# Fitting a minibinder to a DjlA domain-containing protein

Let's begin with a phenylalanine. It sits on a target helix between a valine and an aspartate, offering a greasy ring in a largely acidic neighbourhood. Our target is a co-chaperone DjlA N-terminal domain-containing protein from Rhodospirillales, and our binder has 70 residues and three helices.

Here is the target: MLNRIRSLFTAGDDDAEPGEDALQAAAAALMVEAARTDDSISEAERDRILAVARRHFGLSEEEAQDLLSAAVFDTEDVSPYHRYVSVILERCPPGQRLWIIEMLWEVAYADGVLNDLEASLLRRIGGLLHISDVDRGAARKRVLARLGLPDDAGLPV

And here is the starting binder: SFEELFMRYFNKRAKKYLKAKARGNKKKMKRAIKKLKKGIKKYAKSIKDKERAKEVEKILLERVKELMNQ

Every structure and every effect on binding here is computed, not measured.

That phenylalanine is the target's Phe73, and the binder initially surrounds it with Phe2, Leu5, Phe6 and Tyr9 from helix 1, and Lys42 and Tyr43 from helix 2. Each design makes substitutions in the best binder so far, which we call the template.

## 1. Tyr9Leu and Arg23Glu

With Tyr9Leu and Arg23Glu, the binder is predicted to associate far less readily than the template. Its Tyr9 lies against the target's Ser69, Ala70 and Phe73 and hydrogen-bonds to Asp74, while its Arg23 only grazes target Asp15. Leucine has neither ring nor hydroxyl, a plausible cost, but this design has no reliable pose to inspect.

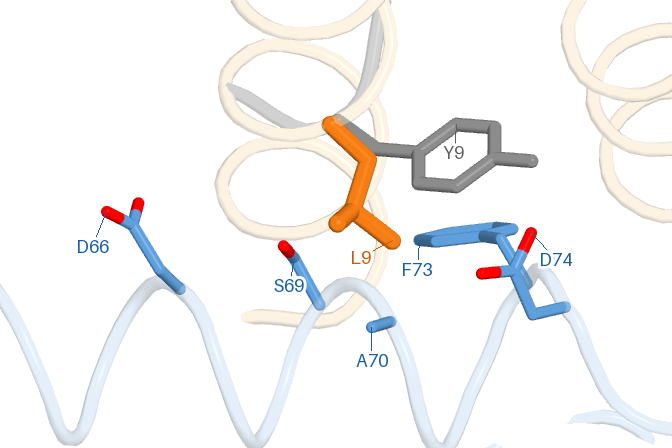
Tyr9Leu overlaid on the template's pose, with the old side chain gray, the new one orange, and target Asp66, Ser69, Ala70, Phe73 and Asp74 blue. Only one of the repeated predictions is pictured each time, with dashes for its possible hydrogen bonds; the text follows the consensus of the predictions, so the two can differ.

## 2. Leu5Ile and Lys42Glu

The predicted affinity of the Leu5Ile, Lys42Glu design comes out far behind. In the template, Leu5 nestles among target Leu68, Ser69, Val72 and Phe73, and binder Lys42 hydrogen-bonds to target Thr75. Glutamate could ease repulsion from the target's nearby Arg36, yet no dependable complex emerges. Perhaps isoleucine, branching close to the backbone, fits this helical position poorly.

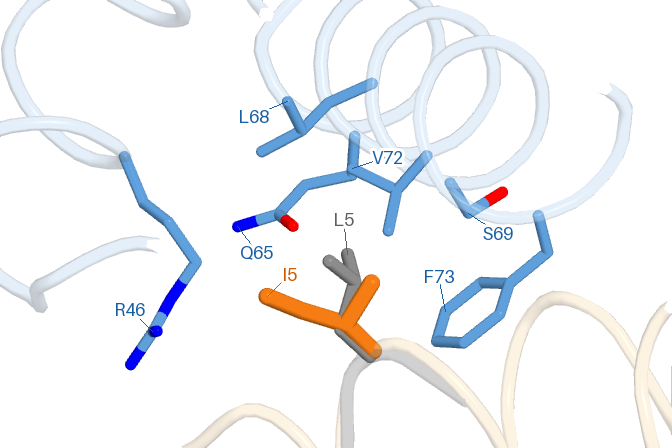
Leu5Ile laid onto the template's pose, near target Leu68, Ser69, Val72 and Phe73.

## 3. Leu5Phe and Arg31Leu

As for Leu5Phe with Arg31Leu, we expect much looser binding. The binder's Arg31, on helix 2, has no lasting target partner, so suspicion falls on position 5, where a ring may be too bulky for leucine's niche. With the placement uncertain, that remains an inference.

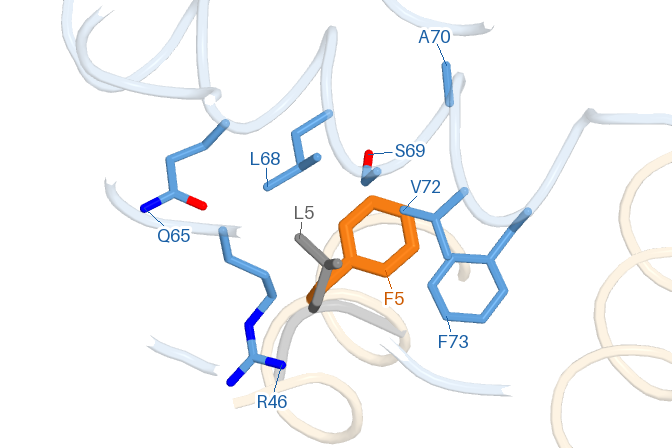
Leu5Phe overlaid on the template's pose, beside target Leu68, Ser69, Val72 and Phe73.

## 4. Arg52Glu and Leu60Phe

Consider Arg52Glu with Leu60Phe: by prediction, probably far looser than the template. Both positions are on helix 3 and neither steadily touches the target at this stage, so contacts don't explain why the binder loses its well-defined placement.

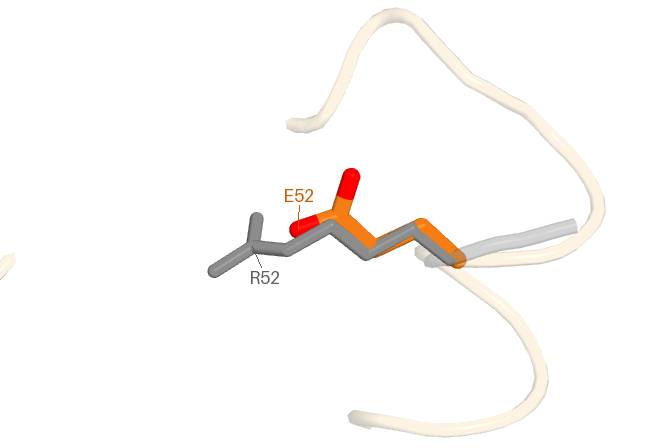
Arg52Glu laid onto the template's pose, with no target residue near enough to draw.

## 5. Arg8Ala and Tyr43Ile

The Arg8Ala, Tyr43Ile design is modelled as associating far less readily, with no settled pose. The template's Arg8 forms a salt bridge with target Asp66, and its Tyr43 leans on target Phe73. We remove a charge pair and an aromatic contact together, and either could matter.

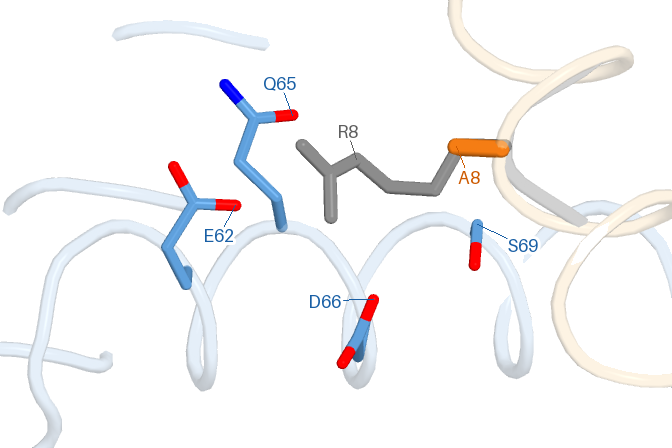
Arg8Ala superimposed on the template's pose, facing target Glu62, Gln65, Asp66 and Ser69.

## 6. Tyr9His and Lys28Arg

With Tyr9His and Lys28Arg, computed affinity falls far behind. Arginine keeps the charge that pairs binder position 28 with target Asp15, making position 9 the likelier cause. Histidine is shorter than tyrosine and may not reach target Asp74, although the pose is too uncertain to tell.

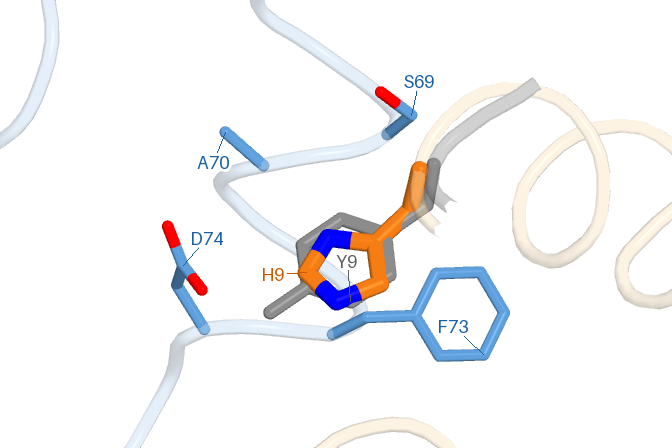
Tyr9His overlaid on the template's pose, with target Ser69, Ala70, Phe73 and Asp74.

## 7. Arg8Thr and Lys12Glu

Turning to Arg8Thr with Lys12Glu, we predict looser binding. Both original helix 1 residues form salt bridges with target Asp66. Now threonine just brushes target Ser69, and glutamate puts a negative charge against that aspartate. The binder shifts: its Arg13 and Lys16 take over the pairing with Asp66, while its Leu5 leaves target Leu68 and Ser69. The new charge pairs seem a poor trade for the lost packing.

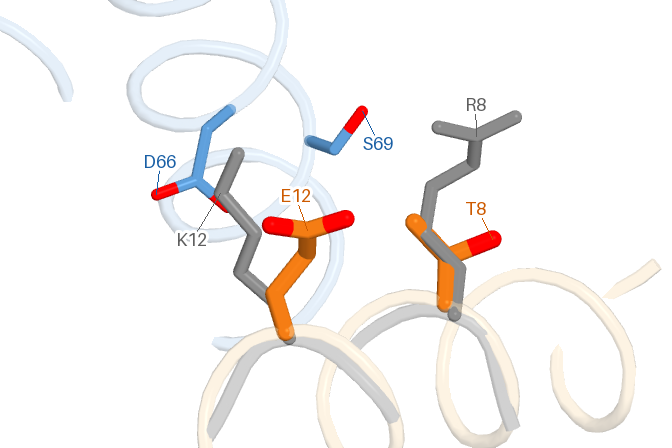
Arg8Thr and Lys12Glu near target Asp66 and Ser69, with the old binder laid onto the new pose.

## 8. Leu5Ile and Tyr9Trp

Consider Leu5Ile with Tyr9Trp: probably much looser, says the prediction, which offers no trustworthy pose. Both original side chains rest on target Ser69 and Phe73. Tryptophan keeps aromatic character but adds bulk and moves the hydrogen-bond donor. Isoleucine again has company, so we can't apportion blame.

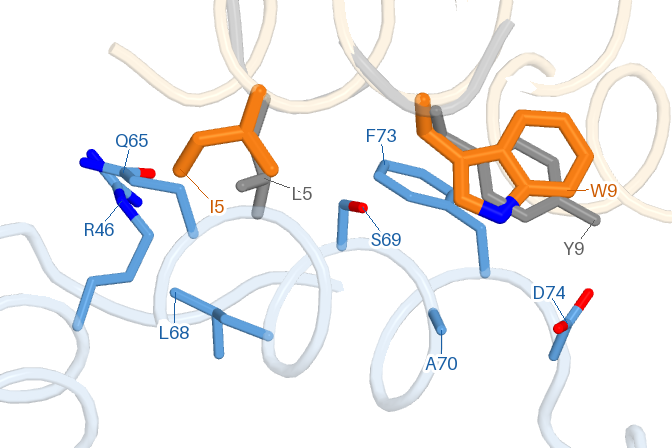
Leu5Ile and Tyr9Trp overlaid on the template's pose, near target Leu68, Ser69, Phe73 and Asp74.

## 9. Lys16Ser and Tyr43Leu

The Lys16Ser, Tyr43Leu design is expected to associate far less readily, and its placement is unresolved. Serine cannot keep lysine's salt bridge to target Glu20, and leucine removes a ring beside target Phe73. Both designs with an aliphatic residue at 43 fare badly, hinting that this template relies on the tyrosine, though neither isolates it.

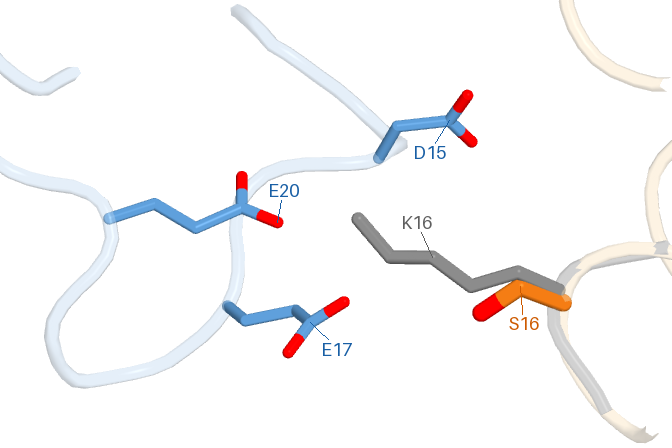
Lys16Ser laid onto the template's pose, near target Asp15, Glu17 and Glu20.

## 10. Phe2Tyr and Lys12Leu

The predicted affinity of the Phe2Tyr, Lys12Leu design comes out ahead. Tyrosine stays against target Val72 and Phe73 but leaves Ser40. Leucine gives up the salt bridge to target Asp66 for light contact with it, Ser69 and Ala70, and binder Lys42 loses its hydrogen bond to target Thr75. These contacts don't readily explain a gain; perhaps leucine steadies the helix, or the hydroxyl suits a polar edge. Both substitutions enter the template.

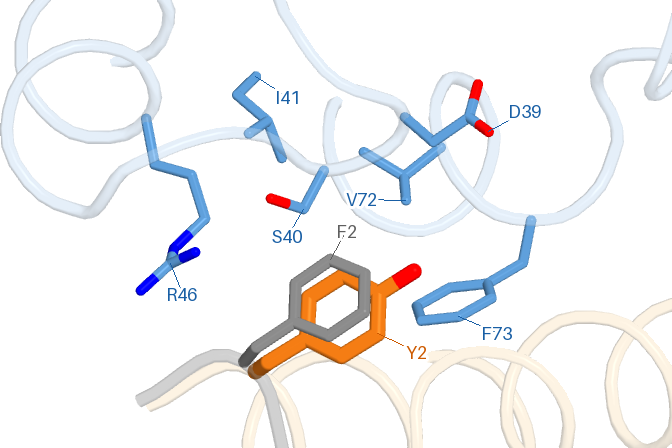
Phe2Tyr among target Ser40, Arg46, Val72 and Phe73.

## 11. Phe6Arg and Lys19Arg

As for Phe6Arg with Lys19Arg, we expect tighter binding. On helix 1, Arg6 keeps contact with target Phe73 and adds a salt bridge to Glu76. Arginine seems well suited here, offering both a flat surface and a charge. Binder Arg19 pairs with target Glu17, where lysine only skims Asp15.

The pose also shifts. Binder Met7 and Phe10 now meet target Leu8, and binder Asn11 hydrogen-bonds to the backbone of target Phe9, while binder Lys42 leaves target Phe73. This broader interface may contribute, and we carry both substitutions forward.

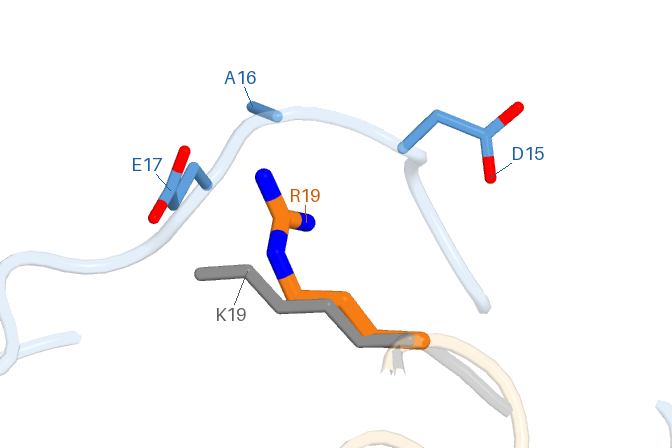
Lys19Arg beside target Asp15, Ala16 and Glu17, with the old binder laid onto the new pose.

## 12. Lys16Glu and Lys42His

Consider Lys16Glu with Lys42His: by prediction, probably tighter than the template. Position 16 loses its salt bridge to target Glu20 and finds no steady replacement. Histidine lies against target Glu76 and Asp77, without lysine's bridge to the latter, and binder Arg19 loses its bridge to target Glu17. The contacts leave the gain unexplained, though less crowding of positive charge within the binder might help. Both substitutions join the template.

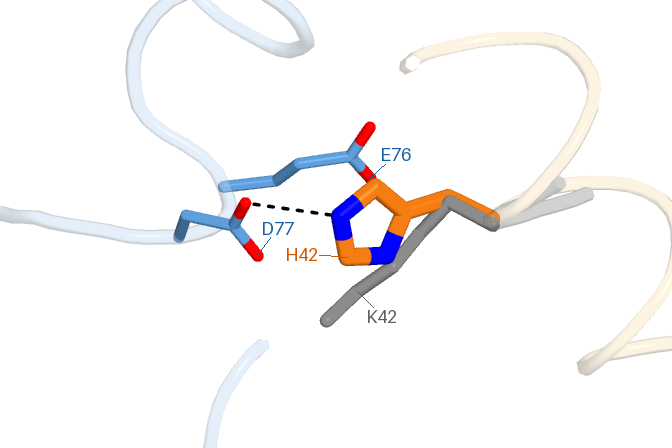
Lys42His beside target Glu76 and Asp77.

## 13. Tyr2Leu and Arg8His

With Tyr2Leu and Arg8His, the binder is predicted to associate less readily. Leucine retains contact with target Arg46 and Phe73 but misses Val72. Histidine hydrogen-bonds to target Asp66, whereas arginine forms salt bridges with Glu62 and Asp66. Less coverage, less charge or both could account for the decline.

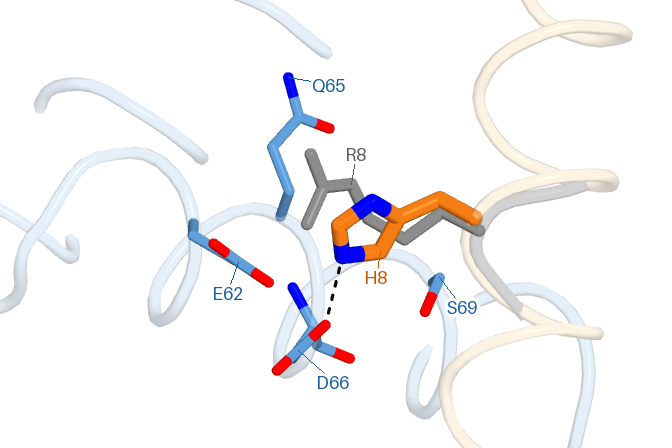
Arg8His facing target Glu62, Gln65, Asp66 and Ser69.

## 14. Tyr9Met and Ile59Ser

The computed affinity of the Tyr9Met, Ile59Ser design comes out far behind, with no credible pose. Methionine cannot reproduce tyrosine's hydrogen bond to target Asp74. On helix 3, the template's Ile59 now rests against target Ile5 and Arg6, and a small, polar serine probably gives up that packing too.

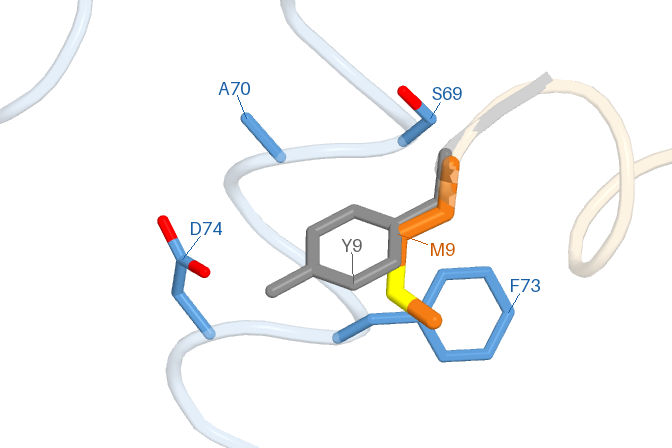
Tyr9Met overlaid on the template's pose, near target Ser69, Ala70, Phe73 and Asp74.

## 15. Arg6Phe and Ile59Glu

Turning to Arg6Phe with Ile59Glu, we predict looser binding. The restored phenylalanine touches target Phe73 but cannot pair with Glu76, and glutamate lets go of target Ile5 and Arg6. The binder moves, bringing its His42 and Tyr43 onto target Phe73 and taking its Met7 and Phe10 off target Leu8. Extra contact around Phe73 apparently doesn't compensate.

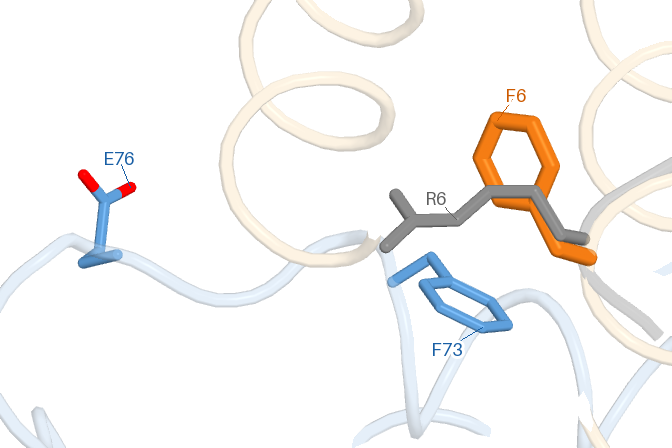
Arg6Phe beside target Phe73 and Glu76.

## 16. Arg19Lys and Arg52Lys

Consider Arg19Lys with Arg52Lys: predicted binding is probably indistinguishable from the template's. Position 19 trades contact with target Pro18 for a salt bridge to Glu17, and position 52 stays against target Met1. Elsewhere, binder Lys35 gains packing against target Asp74, while binder Glu4 loses its bridge to target Arg4. These charge-preserving changes seem to balance, and the template stands.

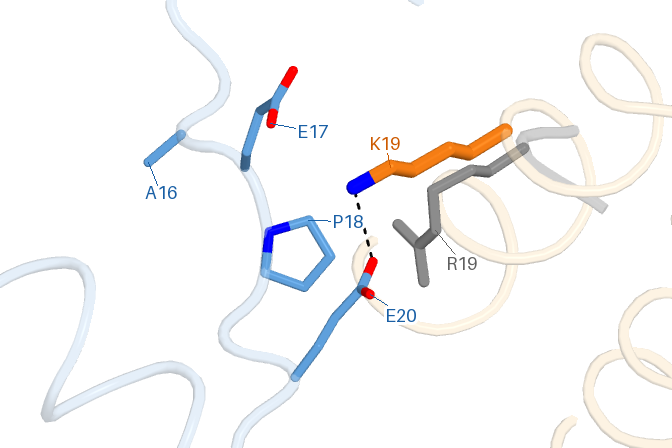
Arg19Lys near target Ala16, Glu17, Pro18 and Glu20.

## 17. Glu3Trp and Arg19Tyr

The Glu3Trp, Arg19Tyr design is expected to associate about as readily as the template. Tryptophan extends contact from target Met1 to Arg4, and tyrosine covers target Ala16 and Glu17 as well as Pro18. But binder Phe10, Arg52 and Ile59 lose touch with target Leu8, Met1 and Ile5, respectively. Local gains appear to be offset elsewhere, and we keep neither substitution.

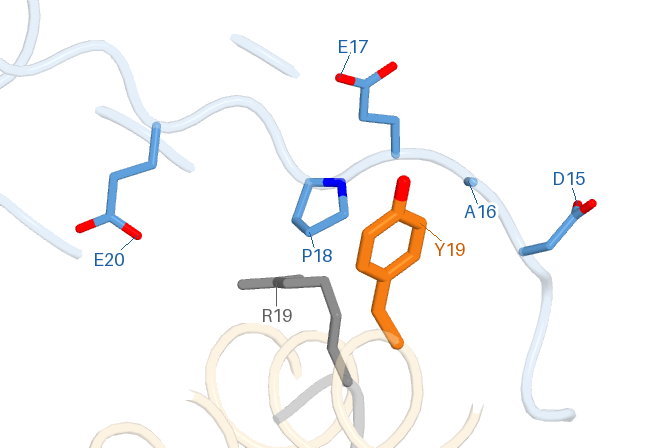
Arg19Tyr alongside target Ala16, Glu17 and Pro18.

## 18. Arg8Lys and Phe10Val

With Arg8Lys and Phe10Val, modelled affinity comes out far behind, and the pose is unreliable. Lysine keeps the charge but may not span target Glu62 and Asp66 as arginine does. Valine offers much less surface than the ring lying against target Leu8 and Phe9. Either change could be responsible.

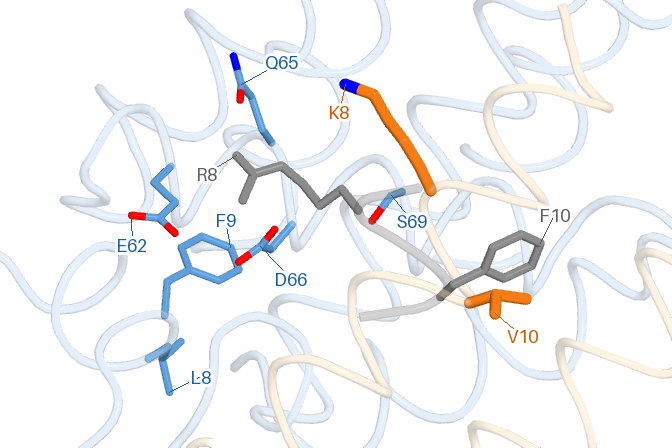
Arg8Lys and Phe10Val overlaid on the template's pose, with target Leu8, Phe9, Glu62 and Asp66.

## What this target wants

Our best binder is design 12, carrying Phe2Tyr, Phe6Arg, Lys12Leu, Lys16Glu, Lys19Arg and Lys42His. Its predicted binding is far better than the starting binder's, and its interface is confidently modelled.

Here is its sequence: SYEELRMRYFNLRAKEYLRAKARGNKKKMKRAIKKLKKGIKHYAKSIKDKERAKEVEKILLERVKELMNQ

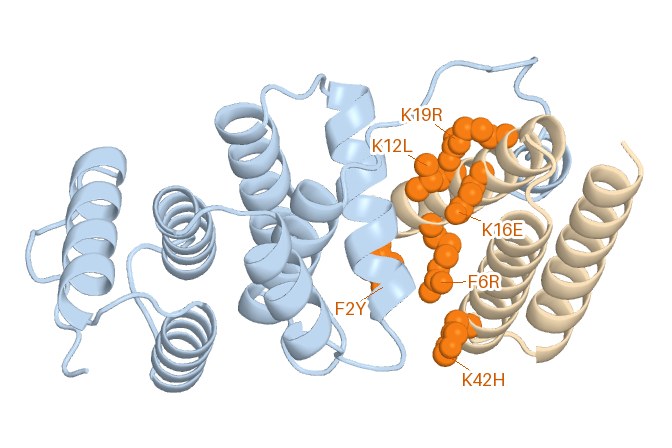
The whole final complex, with the target pale blue, the binder pale orange and side chains that differ from the start as orange spheres.

Because substitutions come in pairs, advice on any single position is an inference. The predictions favor helix 1 carrying the interface around target Phe73, with an aromatic ring at binder position 2, leucine at 5, and tyrosine at 9 reaching target Asp74. They favor arginine at 6 for target Glu76, and at 8 for target Glu62 and Asp66.

They also favor hydrophobic cover for the target's N-terminal stretch: binder Met7 and Phe10 against target Leu8, and helix 3, including Ile59, across target Ile5 and Phe9. Binder position 19 appears tolerant, and positions 12, 16 and 42 can do without their salt bridges.

What the predictions disfavor is reshaping binder Leu5 or Tyr9, replacing Arg8, shrinking Phe10, making position 59 polar, or putting an acid against target Asp66.